Designing a nanobody against a PepSY-like domain protein

The target was the beta-lactamase-inhibitor-like PepSY-like domain-containing protein from a Chitinophagaceae bacterium.

Target sequence: MATVALTVSAFAADVNKVSYRAIKHFTAEFKAAENVKWEVKEQFTRARFMYDGIPMEIYYSTDGELIGTSRLVQFESLPTRALVSLKERYKGYDFAEVIYFEHAQEGTHFYITAIKDGIKKVLKVDTEGSVSVFTKY

Starting nanobody, numbered sequentially along the chain: EVQLVESGGGLVQAGGSLRLSCAASGSISSFIVMGWYRQAPGKQRVVVASITSGGSTKYSNSVKGRFTISRDNAKNTVYLQMNSLKPEDTAVYYCWLYLLLPFEYWGQGTQVTVSS

Predicted complex (target, then binder):
Amino acid sequence: MATVALTVSAFAADVNKVSYRAIKHFTAEFKAAENVKWEVKEQFTRARFMYDGIPMEIYYSTDGELIGTSRLVQFESLPTRALVSLKERYKGYDFAEVIYFEHAQEGTHFYITAIKDGIKKVLKVDTEGSVSVFTKY
Amino acid sequence: EVQLVESGGGLVQAGGSLRLSCAASGSISSFIVMGWYRQAPGKQRVVVASITSGGSTKYSNSVKGRFTISRDNAKNTVYLQMNSLKPEDTAVYYCWLYLLLPFEYWGQGTQVTVSS
């Protein structure tokens, strides 16, 4: 029994559990998606995929309603106000990759992990460039 | 820093009702799924109910028709209305909020005890 066969079976089984509504929306919106991996959880359904070299995630309710999408973006994609604020207020921090999250109903935000001396903060940035602490860990 | 505080648990006779509340210190509108889990003595923690940011709800079969999940974004609070309680509902109930990994948050739990 090959490990690859078990992995393929798990993805095939998960795809078969995905609501038709979610599959229909995904295939219409992301026709060029590559390496699509579905995960069906009790509370939501997620697809992880590559689109034009960019890793992306999309979330659906269990009945297939779009919740939101995320992708990685460059630090320089942040609003100018946020770039200035981060450089001033978080001097000496390292920044991990920026997550751009498009929530279907609540709008778009950026999430950035800022790291100094082993302490991590997740910062939330709105489209106006306002920066706040979302969580620490 | 997001913190979750559950309340509304307690002792109730079978057939009674309780309303659990989960107050978040931050905006719950940022989370894609919110929900309630429970853990009975000697059992694993299992999902009871969930609600998406879009309002879609899901219930375990054991509570469907008796429990109702809801939220109030203005108060940053998630609720679980528990009606027609049974001794089998006795457990610690945990609030859960999820945005993206690793951004998920758990409450400390509130005890619900249903006497026969």

Every structure and every verdict on binding here came from computation, not from experiment.

1. The first candidate combined S30R in CDR1 with Y105S in CDR3, and it was predicted to impair binding. In the starting design, binder S30 hydrogen-bonded to target K124, while binder Y105 rested on target F134 and T135 and hydrogen-bonded to T135. The new complex could not be modelled reliably. Either an arginine beside a lysine or the loss of an aromatic ring might have been responsible. The starting design remained the current lead.

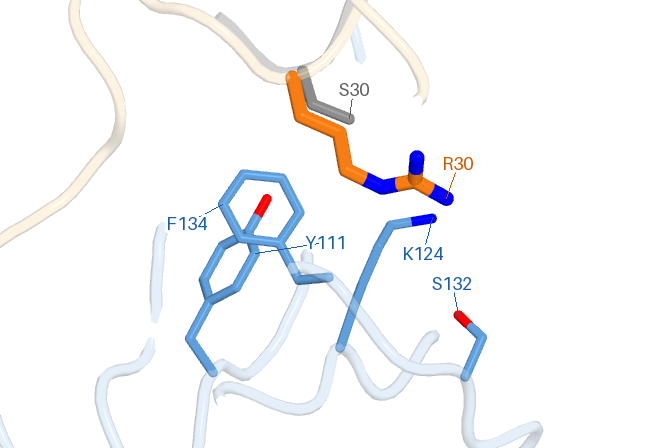
S30R is shown near target Y111, K124 and F134, with the old side chain gray, the new one orange and target residues blue. Each close-up shows one of several predicted models, with close polar atoms joined by dashes; the text follows the consensus of the predictions, so the two can differ.

2. K58R, in CDR2, left predicted binding essentially unchanged. The binder's lysine had hydrogen-bonded to the backbone of target E42 and leaned against target T62. Arginine kept the positive charge and the T62 contact, but directed its hydrogen bond to T62. Elsewhere, binder Y105 lost its bond to target T135. This looked like a roughly even trade, and the swap was not kept.

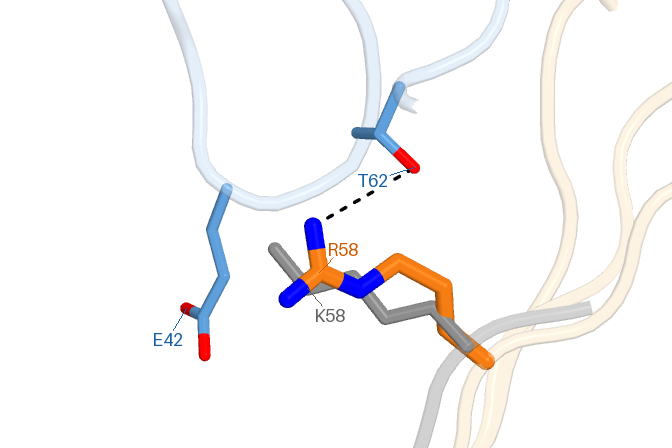
K58R is shown with target E42 and T62.

3. Pairing S30N in CDR1 with Y98G in CDR3 gave a candidate inferior by the score. It had no dependable placement on the target, so only the old contacts offered clues. Binder S30 had bonded to target K124, and binder Y98 had lain against target F44 while hydrogen-bonding to R46. Glycine could supply neither ring nor hydroxyl and may have loosened the loop, although its effect was not separated from that of S30N.

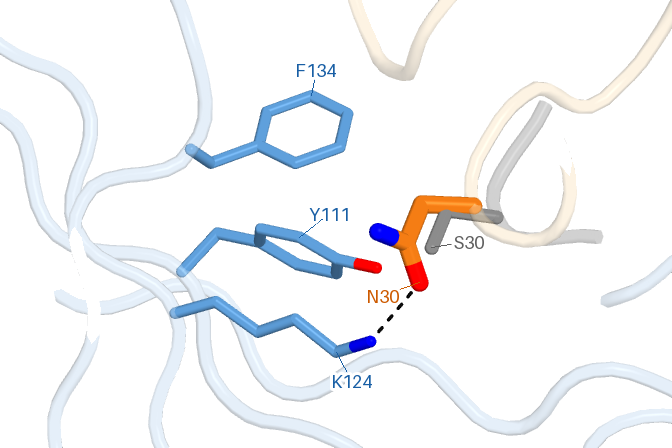
S30N appears beside target Y111, K124 and F134.

4. Y98N and Y105S, both in CDR3, were together predicted to impair binding. These tyrosines had served separate parts of the target: F44 and R46 for binder Y98, and F134 and T135 for binder Y105. No trustworthy complex emerged. Asparagine and serine can still form hydrogen bonds, so the likelier loss was the broad ring surface that had suited the target's phenylalanines.

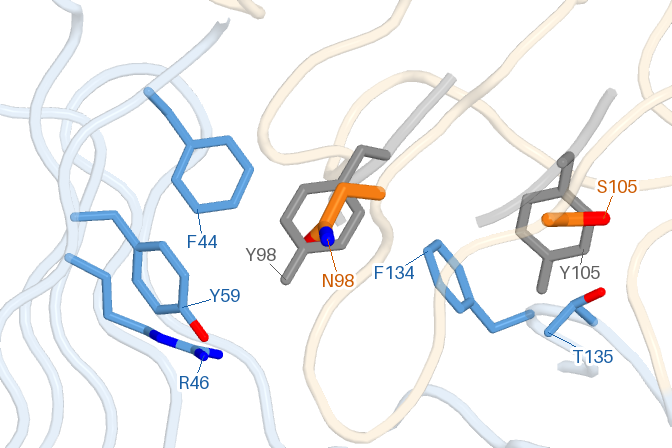
Y98N and Y105S are drawn with target F44, R46, Y59, F134 and T135.

5. With S29L in CDR1 and G54D in CDR2, the candidate scored as inferior to the current lead, still the starting design. Binder S29 had sat against target E106, and binder G54 had only grazed target Q105. The new arrangement was too uncertain to interpret. Leucine may have been a poor neighbour for a charged glutamate, or aspartate may have been repelled by nearby target E65.

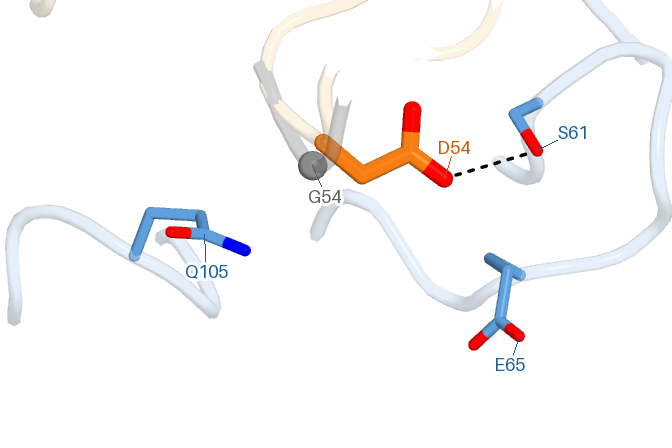
G54D is shown among target S61, E65 and Q105.

6. The CDR3 swap L101S was predicted to improve binding greatly. Leucine had merely brushed target R46, whereas serine hydrogen-bonded to target R48 and, through its backbone, to target Y59. Nearby, binder Y98 gained packing against target Y59, and binder L100 and F103 reached target I99. A small polar residue apparently suited this arginine-rich spot and let the loop settle. That outweighed losing the contact of binder V33 with target Q43 and the bond from binder S56 to target E65. This candidate became the current lead.

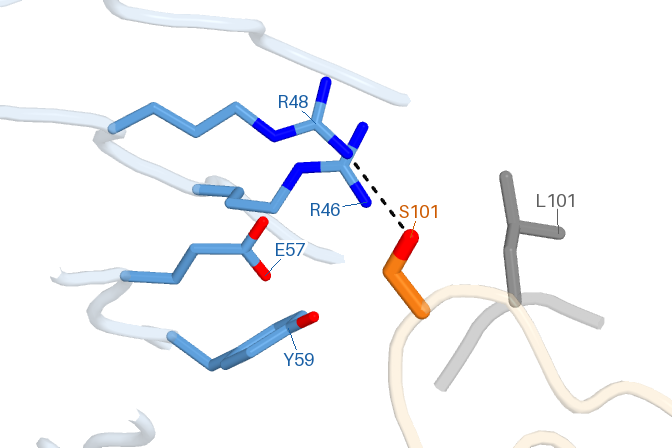
L101S is drawn with target R46, R48, E57 and Y59.

7. T52Y and S56N, both in CDR2, produced a design inferior by the score. The tyrosine kept threonine's contacts with target S61 and I67, and added hydrogen bonds to target T62 and the Q43 backbone. The asparagine bonded to target E65, where serine had been scarcely engaged. However, binder V33 came away from target F44, and binder S50 from target Q43. The bulky ring may have made its contacts at its neighbours' expense.

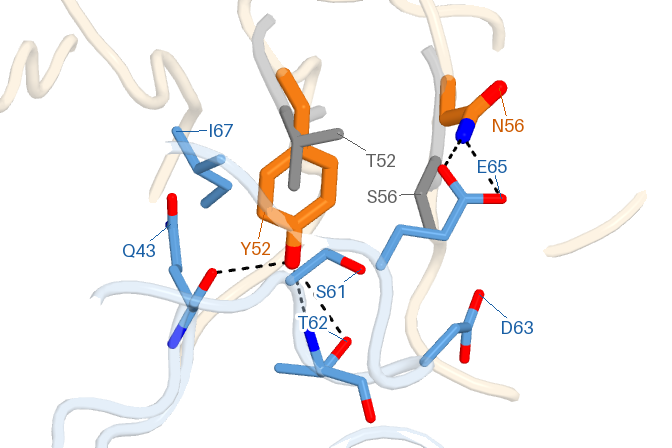
T52Y and S56N appear with target Q43, S61, T62, E65 and I67.

8. Combining V33F in CDR1 with Y98L in CDR3 was predicted to impair binding severely. Phenylalanine extended valine's contact with target F44 to Q43 and S61, while binder Y37 replaced binder S50 against Q43. Leucine still touched target F44 but gave up tyrosine's packing on target Y59 and its hydrogen bond to target R46. Crowding at position 33 and the missing hydroxyl at 98 were both plausible causes.

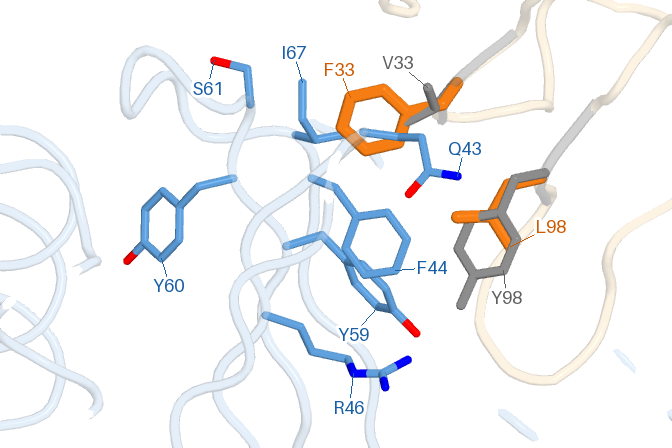
V33F and Y98L are shown with target Q43, F44, R46, Y59 and S61.

9. S56T, in CDR2, scored about level with the current lead. Serine had only skimmed target S61 and D63. Threonine, with its extra methyl group, settled against S61, while binder Y98 lost contact with target Y59. A little more packing here seemed to bring no net benefit, and serine stayed.

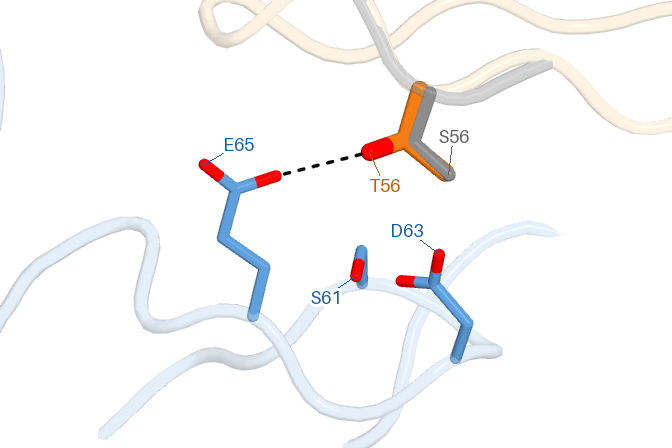
S56T is drawn beside target S61, D63 and E65.

10. The candidate carrying V33A in CDR1 and S53Q in CDR2 was superior by the score. Alanine gave up valine's contact with target F44. Glutamine preserved serine's hydrogen bond to target H103, and its longer side chain also lay along H103 and E106. CDR1 contacts shifted too: binder S27 took over from S30 in bonding to target K124, and binder S29 met target H109, while binder S30 left target F134. Either the added reach or the reduced bulk could have helped, and both swaps entered the current lead.

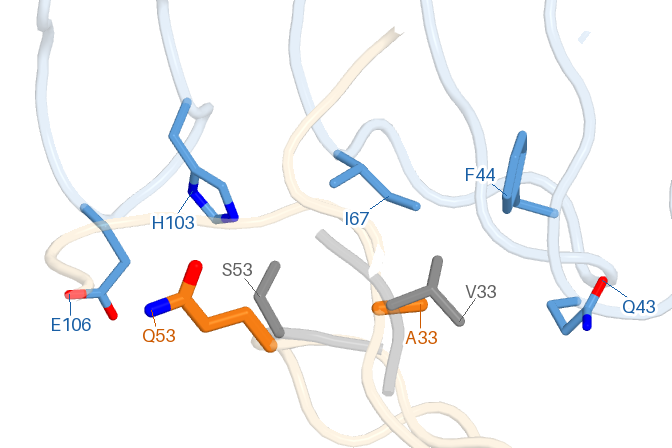
V33A and S53Q appear with target Q43, F44, I67, H103 and E106.

11. For S27D, in CDR1, the prediction was impaired binding. Serine had hydrogen-bonded to target K124 through both its backbone and its side chain. Aspartate formed a salt bridge with that lysine instead, but binder S29 lost contact with target H109, and binder S30 with target H103. The fit of the loop seemed to matter more here than a complementary charge.

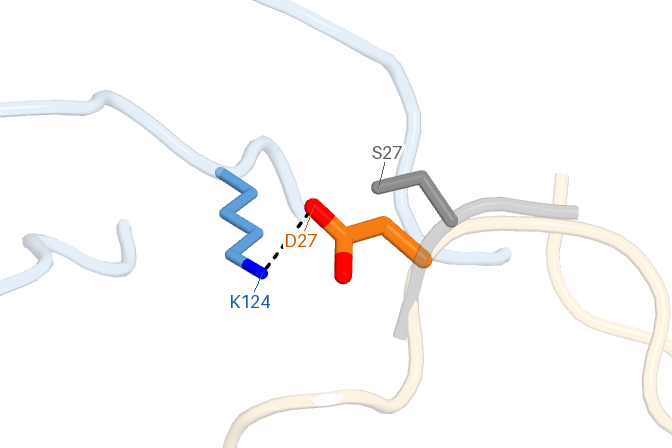
S27D is shown with target K124.

12. S56P in CDR2 and L99Y in CDR3 made the design far inferior by the score. Proline only touched target D63, to which serine had hydrogen-bonded in the current lead. Tyrosine kept leucine's contacts with target Y111 and F134, reached F101 and bonded to Y111. Meanwhile, binder S27 and S29 lost their holds on target K124 and H109. The larger ring or the rigid proline may have shifted the nanobody enough to disturb CDR1.

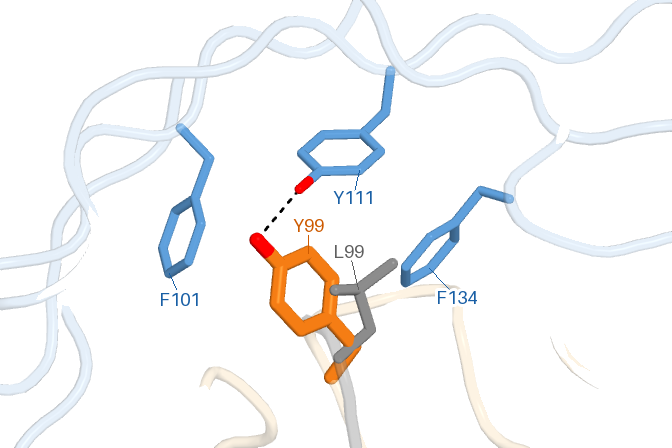
L99Y is drawn among target F101, Y111 and F134.

13. On its own, L99N in CDR3 was predicted to impair binding sharply. Leucine had nestled against the aromatic rings of target Y111 and F134, and with asparagine there was no reliable model of the complex. Because the two side chains are fairly close in size, the result suggested that this patch needed a nonpolar partner and offered an amide little in return for shedding its water.

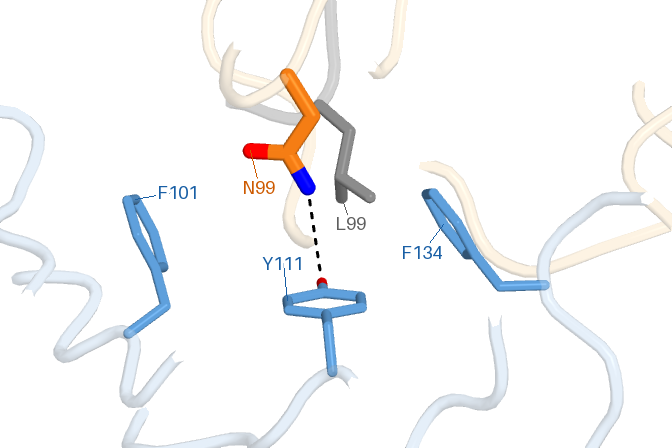
L99N appears with target F101, Y111 and F134.

14. A candidate with the CDR3 swaps F103P and Y105K scored as markedly inferior. Binder F103 had covered the hydrophobic target residues I99 and V122, and binder Y105 had engaged target F134 and T135. Where the altered nanobody would sit was unclear. Removing both rings probably stripped away useful nonpolar surface, and proline may also have bent the loop, but the two swaps could not be judged separately.

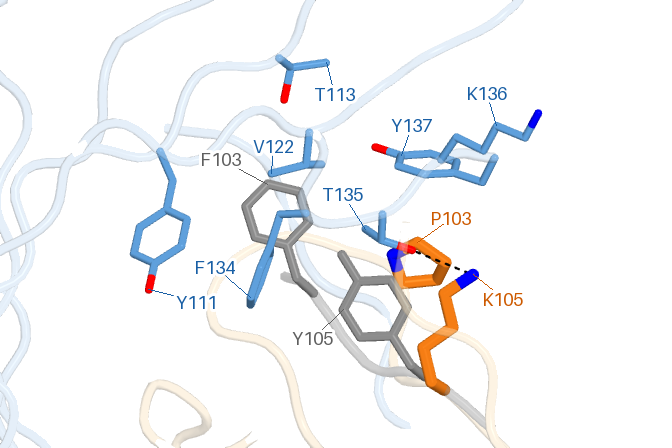
F103P and Y105K are shown with target Y111, V122, F134, T135 and Y137.

15. G54S in CDR2, together with W96N in CDR3, was predicted to improve binding. Glycine had hardly met the target, whereas serine hydrogen-bonded to target E65. Asparagine replaced tryptophan's packing against target Q43 with a hydrogen bond. Binder A33 and framework residue Y37 also closed in on Q43, and Y37 bonded to target E42, although binder V47 left Q43 and binder T52 left target S61. Compact polar groups seemed to suit these polar partners. Neither swap was tested alone, and both joined the current lead.

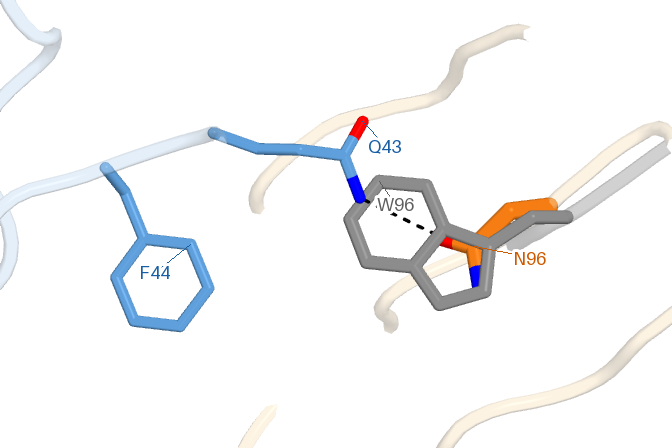
W96N is drawn beside target Q43 and F44.

16. The CDR1 swaps S29G and I32S yielded a much inferior design by the score. Binder S29 had hydrogen-bonded to target H109 and K124, and binder I32 had occupied a hydrophobic patch formed by target F44, Y59, I67 and F101. No convincing bound arrangement was found. Serine was probably too small and polar for that patch, while glycine removed a hydroxyl and may have made the loop more flexible.

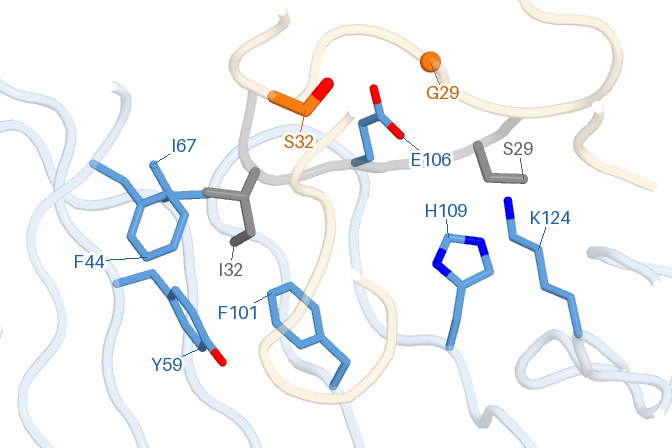
S29G and I32S appear with target F44, Y59, I67, F101, H109 and K124.

17. Introducing A33H in CDR1 and S50L in CDR2 was predicted to impair binding heavily. Both original side chains were small, and both had fitted against target Q43, which binder Y37 and N96 also contacted. The modelling left the new contacts unresolved. A reasonable inference was that the space around this glutamine could not take both larger residues at once.

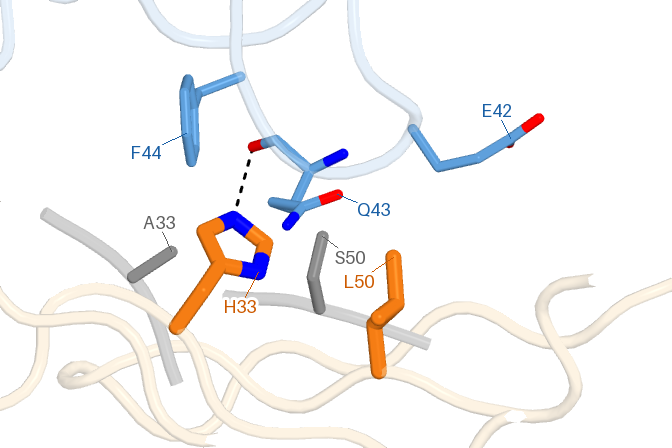
A33H and S50L are shown with target E42, Q43 and F44.

18. With T52I in CDR2 and Y98W in CDR3, the candidate was far inferior by the score. Isoleucine kept threonine's contact with target I67 and added polar S61 and E65, unpromising partners for a hydrocarbon. Tryptophan stayed on target F44 and reached K41, but lacked tyrosine's hydrogen bond to R46. Farther away, binder V2 and S27 lost backbone bonds to target F134 and K124, respectively. The added bulk may have altered how the whole nanobody sat.

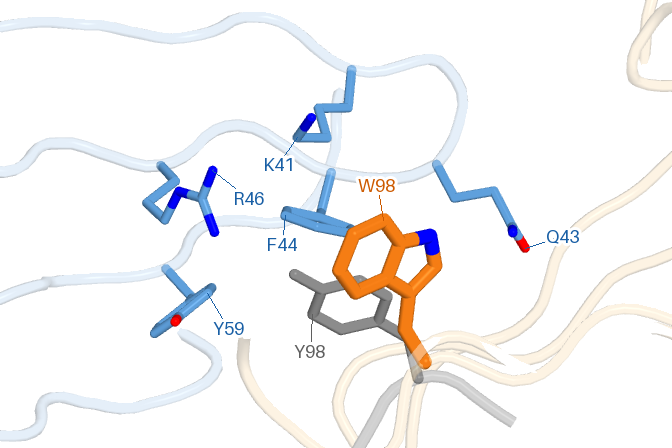
Y98W is drawn with target K41, Q43, F44, R46 and Y59.

The best design overall was candidate 15, which carried V33A, S53Q, G54S, W96N and L101S. It was far superior to the starting design by the score, and its interface was predicted with confidence.

Final sequence: EVQLVESGGGLVQAGGSLRLSCAASGSISSFIAMGWYRQAPGKQRVVVASITQSGSTKYSNSVKGRFTISRDNAKNTVYLQMNSLKPEDTAVYYCNLYLLSPFEYWGQGTQVTVSS

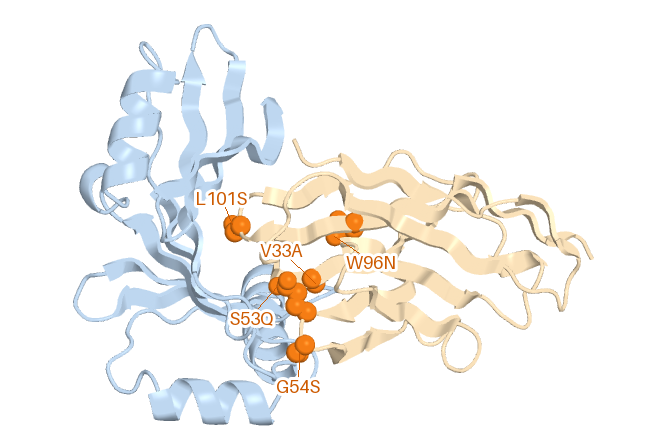
The whole final complex is shown with the target pale blue, the binder pale orange and the side chains that differ from the start as orange spheres.

The predictions favored a binder that covered the target's aromatic and aliphatic surface with nonpolar groups. Binder I32 met target F44, Y59, I67 and F101, binder L99 met target Y111 and F134, and binder F103 met target I99 and V122. Tyrosines at binder 98 and 105 each combined ring packing with a hydrogen bond, to target R46 and T135, respectively. Of these positions, only 99 was tested alone, so the case for the others rested on paired swaps.

Around that core, the predictions favored neutral hydrogen-bonding side chains. The clearest was serine at binder 101, facing target R48, and serine at binder 27 was preferred to aspartate opposite target K124. Binder Q53, S54 and N96, bonding to target H103, E65 and Q43, respectively, each arrived as half of a favorable pair.

The predictions argued against replacing core side chains with small or polar ones. They also disfavored every candidate that added bulk at binder 33, 50 or 52, near target Q43, though none of those swaps was isolated. A new contact, even a salt bridge, was no assurance of better predicted binding when other parts of the nanobody lost their hold.